Mutating a minibinder against ribonuclease VapC1

Our target was ribonuclease VapC1 from Methanocaldococcus jannaschii.

Target sequence: MKILKKLKKKLEKEESKILVDTSVLIDYFKKRRLEELGGEAISIITAVEFIRGISEHKQEQVLNIFKELFEIVYIDEEIIIPFSKIYRQLKKRGMLIDDADLYIACTAIIKNYPLWTKNKKHFERLKEFGLKIYDK

Starting binder sequence: GLTFRERRDLRLARGFKPIYQVVREEAREELAVAEGSGDERRARELREDRREFSRSIAALQRIIDALQ

Predicted starting complex, target first:
Amino acid sequence: MKILKKLKKKLEKEESKILVDTSVLIDYFKKRRLEELGGEAISIITAVEFIRGISEHKQEQVLNIFKELFEIVYIDEEIIIPFSKIYRQLKKRGMLIDDADLYIACTAIIKNYPLWTKNKKHFERLKEFGLKIYDK
Amino acid sequence: GLTFRERRDLRLARGFKPIYQVVREEAREELAVAEGSGDERRARELREDRREFSRSIAALQRIIDALQ
């Protein structure tokens, strides 16, 4: 009975992830609170944006640790059509965002993870395409 | 034995501590450059960053000591 209760809690917790974007990751890092984000998800783009600020000889060490502390979301060809469709619709409306931000938003849409960002207004245009914005 | 949450906290503290150690060393290297070039504003920023990283490392170490 105790084991079943613990297992249910573990399964419920592991299905409840937020995609943390670069703005939040960097903000928490600068505030020395990065550990508060442990267990959440980041896109491969966000991982690149953090790791590229580390000395070359330490990058592999930090990446290996990141892989233990976050879910790094590796999107395969599954992103190609959704990204391209959204890009064209935003372009038609004169509402393009940079490709890195669009990739991060598409990652959140595909995984059905709420996006945690400091730039909520920037991403509002993507809610109609299925983006959920985490309201912290 | 440790609870699930305590095992998670220990894993996260053990993981994030070396990240802060790496970035503190990066800041030390940048500080040497700033001091050598006379960039005192940048040097002051880096000294403060290093102190804050040290406080974070100590806080994470206290979690490790309490749970292991």

No experiment stands behind what follows; the structures and binding outcomes are all computed predictions.

We began with two binder mutations, G15->A and V22->E, both in helix 1. G15 only grazed the target's I65 and L69, while V22 rested against its K58 and V62. In this mutant, predicted binding was diminished, so we kept the starting design. The variant could not be placed reliably on the target. A charge beside nonpolar V62 may have been costly, but the alanine could also have mattered.

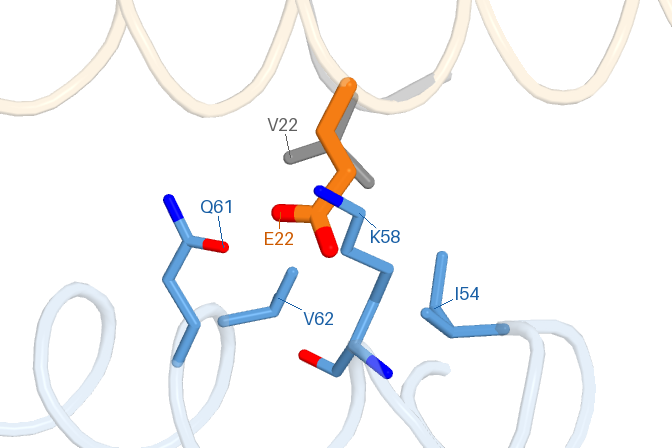
V22->E overlaid on the earlier pose, with the old side chain gray, the new one orange, and target residues K58, Q61 and V62 blue. Each close-up shows one of several predicted models, with close polar atoms joined by dashes; the text counts only contacts that most of the models share.

Round two tried F16->N. The binder's F16 lay against target L34, E35, G38, L69 and F70. With asparagine in place, the target was predicted to be engaged less well than by the starting design, and F16 stayed. No dependable pose emerged, but a small polar amide probably covers this largely hydrophobic patch poorly.

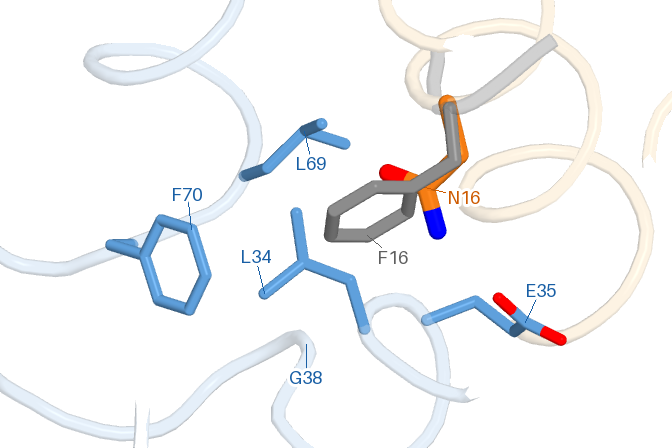
F16->N overlaid on the earlier pose, near target L34, L69 and F70.

Round three combined R11->M, Y20->N and E26->N. R11 brushed target E68 and L69. Y20 leaned on target R32 and hydrogen-bonded to E35 and the backbone of R33 and L34, while E26 touched and hydrogen-bonded to target S55. The variant's computed affinity seemed lower than that of the starting design, and it was dropped. Its placement was uncertain, though the shorter asparagines may have fallen short of the old partners.

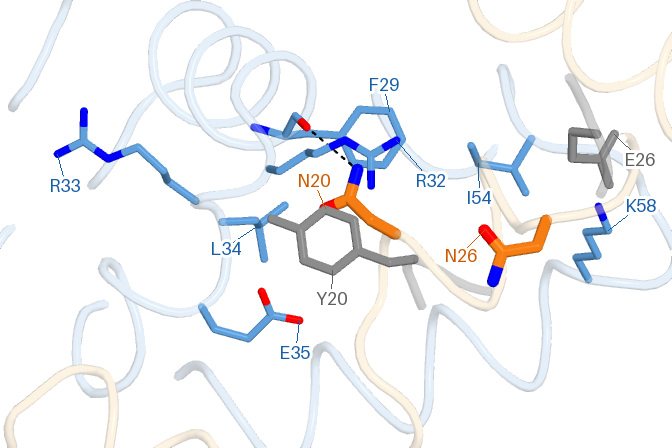
Y20->N and E26->N, with target R32, E35, I54 and K58.

Round four made F4->D, at a binder position with no lasting target contact. According to the prediction, this variant bound about as well as the starting design, which we retained. Aspartate found no steady partner either, which probably explains why so different a side chain mattered so little.

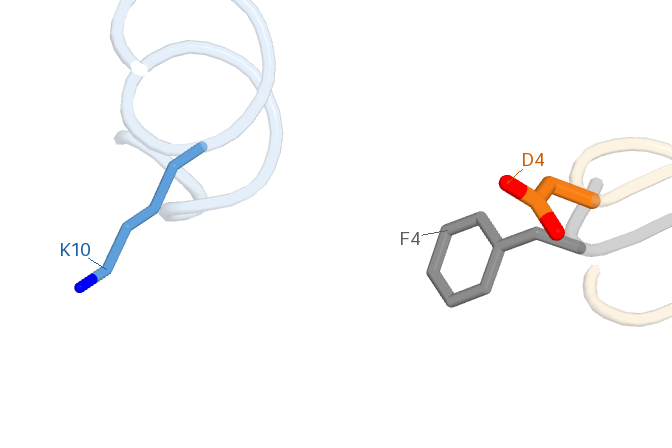
F4->D, shown with target K10.

Round five brought R11->P, I19->F and E29->D. R11 skimmed target E68 and L69, I19 sat against target I65 and F66, and E29 just reached target S55. Applied together, the mutations were predicted to benefit binding, and this became the best design so far.

The new F19 contacted target F29, L34, F50, V62 and F66, D29 formed a salt bridge with target K58, and P11 had no steady partner. The binder's V22 and E26 gained packing against Q61 and K58 respectively, while its P18 lost I65 and its Y20 lost R32. A better-filled hydrophobic pocket and the new charge pair could each have helped.

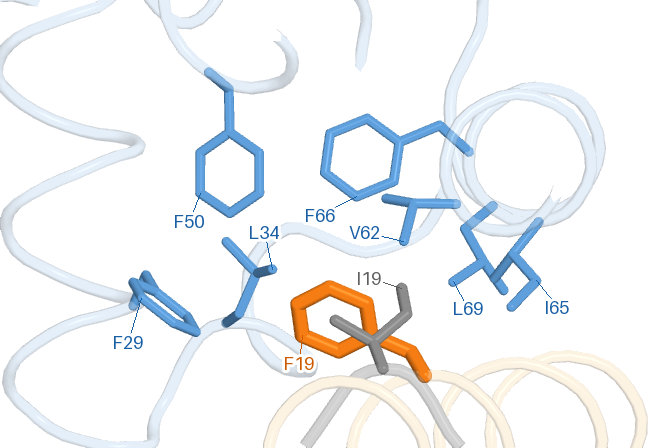
I19->F among target F29, L34, F50, V62 and F66.

Round six tried F16->E, F19->L and E26->N. F16 covered the target patch around L34 and L69, F19 occupied the pocket, and E26 hydrogen-bonded to target S55 and paired with K58. In this mutant, predicted binding was greatly diminished, and we kept none of it. There was no trustworthy pose. A carboxylate on a greasy patch and the loss of E26's charge are both plausible causes.

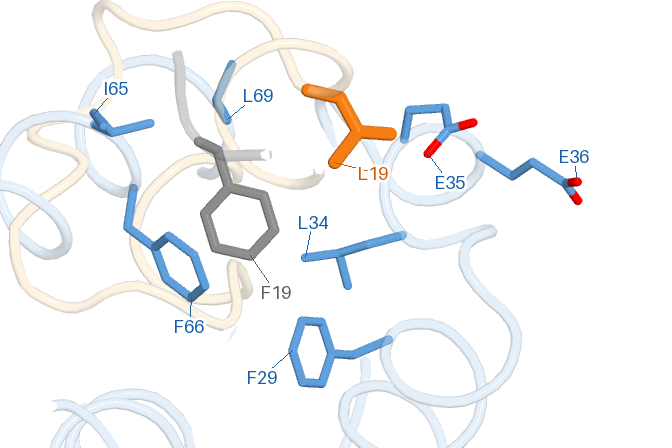
F19->L overlaid on the earlier pose, near target F29, L34, I65 and F66.

Round seven made F19->Y alone, adding a hydroxyl to the ring that sat among target F29, F50 and F66. With tyrosine in place, modelled binding was far worse than for the best design so far, so F19 remained. No reliable complex was obtained, but the pocket probably offered the hydroxyl too little room or no hydrogen-bond partner.

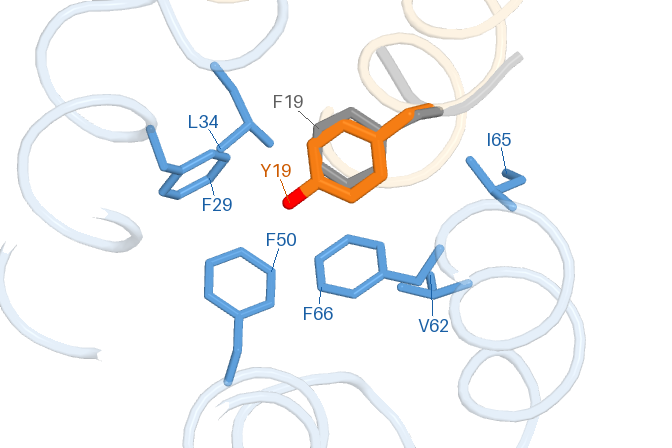
F19->Y among target F29, F50, V62 and F66.

Round eight paired F19->I, at that same pocket, with D49->L in helix 2, where the aspartate formed a salt bridge with target R32. Computed affinity appeared far lower than for the best design so far, and both mutations were discarded. The binding mode was unresolved. Isoleucine, branched near the backbone, may fit the pocket less well, and leucine cannot replace a charge pair.

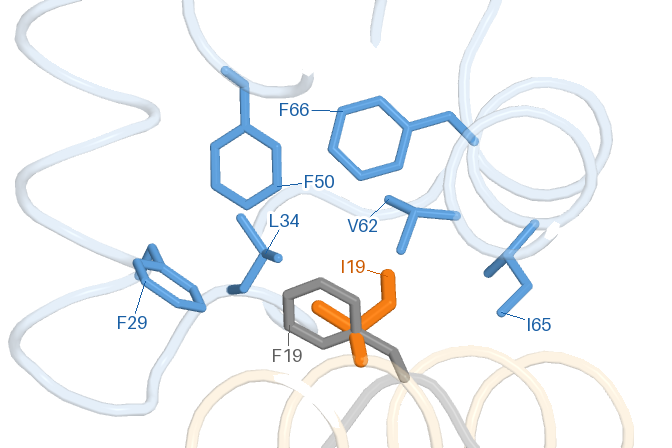
F19->I among target F29, L34, I65 and F66.

Round nine tested V22->M, where the binder's valine lay against target K58 and Q61. According to the prediction, this variant bound far worse than the best design so far, and valine stayed. With no credible pose, we have no contacts to explain it. Methionine, like the earlier glutamate, may be too long for the space.

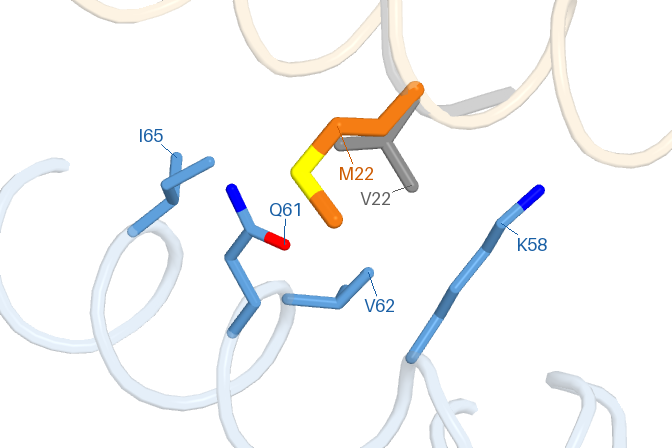
V22->M beside target K58, Q61, V62 and I65.

Round ten combined E25->W with E52->Q and F53->W, the latter two in helix 2. E25 grazed target K58, E52 formed a salt bridge with target R32, and F53 rested on target F29 and R32. Applied to this binder, the set was predicted to be detrimental, and we left it behind.

W25 lay against target H57 and K58, W53 kept the old ring's partners, and Q52 still touched R32 without the salt bridge. Elsewhere, the binder's F19 and Y20 gained contacts while V22 and E26 lost some. The added packing perhaps failed to repay the lost polar interactions.

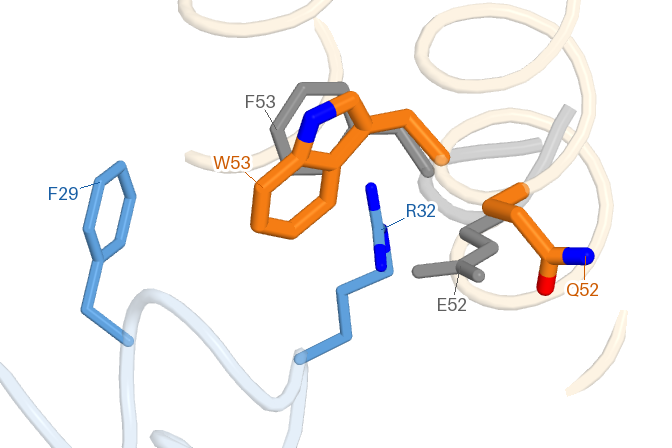
F53->W and E52->Q beside target F29 and R32.

Round eleven made P11->R in helix 1 and L60->N in helix 2, neither old residue having a steady target contact at this stage. In this mutant, predicted binding was greatly enhanced, and it became the best design so far.

R11 hydrogen-bonded to the backbone of target E68, and N60 to target E35. The binder's R8, L12 and P18 gained contacts with G38, L69 and I65 respectively, although F16 and Y20 gave up some of theirs. Besides the new hydrogen bonds, removing a proline may have steadied helix 1, but we cannot divide the credit.

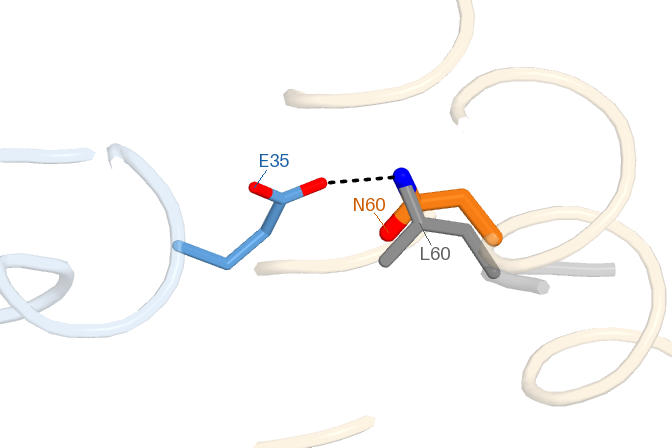
L60->N beside target E35.

Round twelve tried F19->L on its own. The ring then touched target F29, L34, F50, V62, I65 and F66. With leucine in place, the target was predicted to be engaged about as well as by the best design so far, which kept F19. Leucine held only F66, so the contacts do not explain the tie. An aromatic ring was apparently not essential, which hints that the other mutations drove round six, though the background differed.

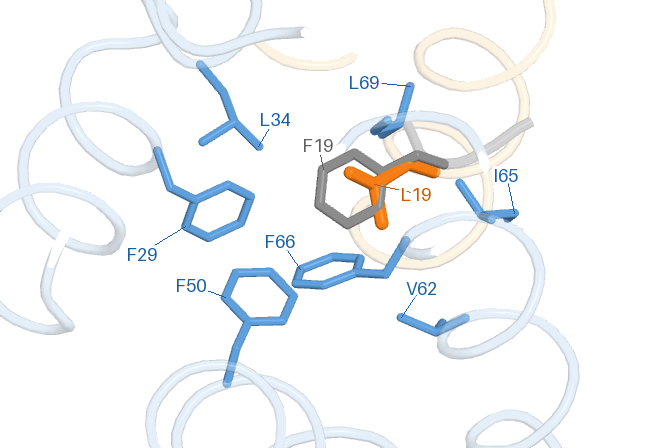
F19->L among target F29, F50, V62 and F66.

Round thirteen paired L12->R with G15->A. L12 lay on target G38 and L69, and G15 lightly touched target I65 and L69. Predicted affinity came out far lower than for the best design so far, and neither was kept.

R12 touched G38 and hydrogen-bonded to its backbone but lost L69, which A15 now met. The binder's R8 and R11 lost their hydrogen bonds to the target backbone, and F19 lost V62. A methyl at position 15 might push the helix away, consistent with round one, but it was never tested alone.

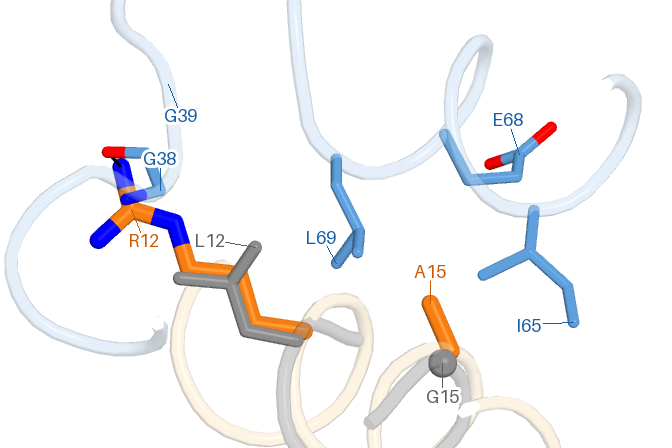
L12->R and G15->A near target G38, I65, E68 and L69.

Round fourteen tried L12->H and E26->I. L12 again started on target G38 and L69, while E26 hydrogen-bonded to target S55 and paired with K58. According to the prediction, this variant bound worse than the best design so far, and it was set aside.

H12 kept only G38, and I26 made nonpolar contact with target I54, S55 and K58. The binder's R8 and R11 again lost their hydrogen bonds, and P18 left I65. Losing either the grip on L69 or glutamate's polar bonds could account for this.

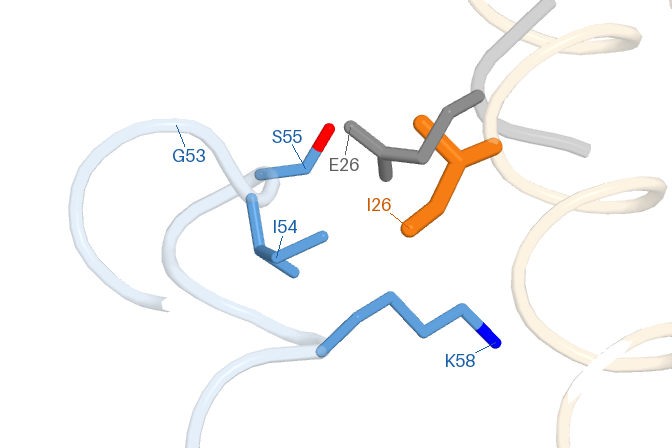
E26->I beside target I54, S55 and K58.

Round fifteen made P18->A, where the binder's proline rested on target I65. Applied to this binder, the mutation was predicted to be beneficial, and we carried it forward. Alanine touched the same I65, while the binder's Y20 traded its hydrogen bond to E35 for packing against target F29. The gain may come from a more regular helix, since alanine supplies the backbone hydrogen-bond donor that proline lacks.

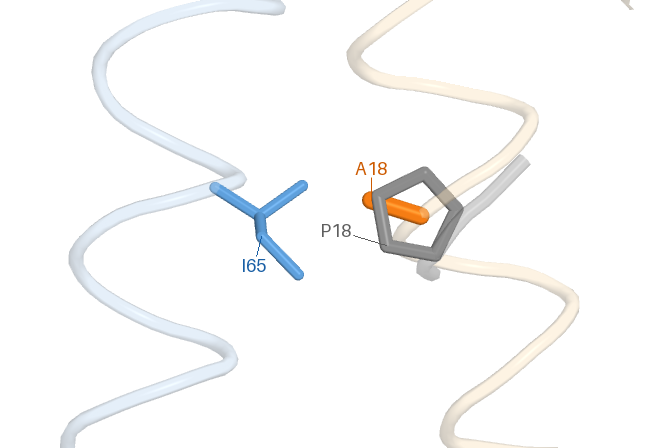
P18->A beside target I65.

Round sixteen combined R11->Y and Y20->F. R11 hydrogen-bonded to the backbone of target E68, and Y20 leaned on target F29. With both mutations in place, modelled binding was worse than for the best design so far, and neither stayed.

Y11 merely rested against E68, and F20 met target F29 and E35. In helix 2, the binder's D49, E52 and F53 lost their hold on target R32, while its R55 came up against that like charge. This rearrangement may have been costly, though we cannot assign it to either mutation.

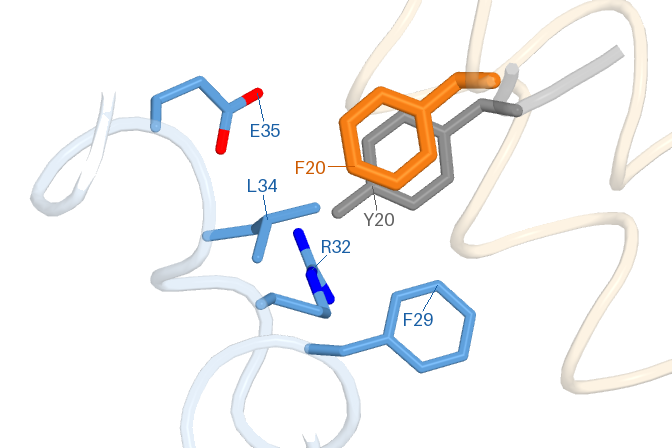
Y20->F near target F29, R32 and E35.

The best design overall was therefore that of round fifteen. It differed from the start by P18->A, I19->F, E29->D and L60->N, and was predicted to bind far better, with a confidently modelled interface.

Final binder sequence: GLTFRERRDLRLARGFKAFYQVVREEARDELAVAEGSGDERRARELREDRREFSRSIAANQRIIDALQ

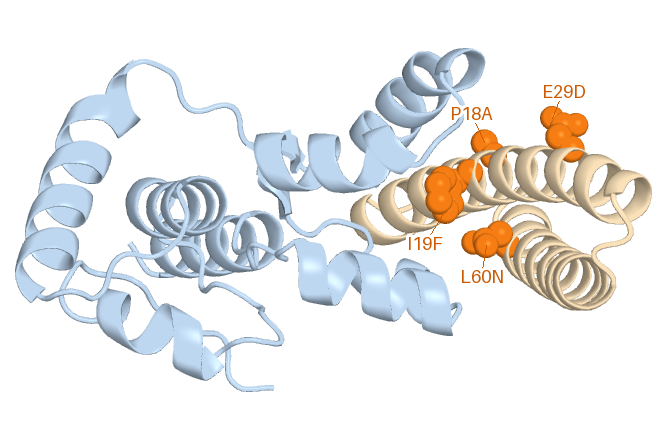
The whole final complex, with the target pale blue, the binder pale orange, and side chains that differ from the start as orange spheres.

So what does this target want from a binder? The predictions favor a hydrophobic face on helix 1: leucine at 12 and phenylalanine at 16 over target G38 and L69, phenylalanine or leucine at 19 toward F66, and a compact valine at 22, with alanine preferred to proline at 18. Around that face they favor polar partners, though these were only changed in combinations: R11 for the backbone of target E68, E26 for target S55, E26 and D29 for target K58, D49 and E52 for target R32, and N60 for target E35. They argue against polar residues at 16, tyrosine at 19 and longer side chains at 22, and, more tentatively, against proline at 11 or replacing glycine at 15.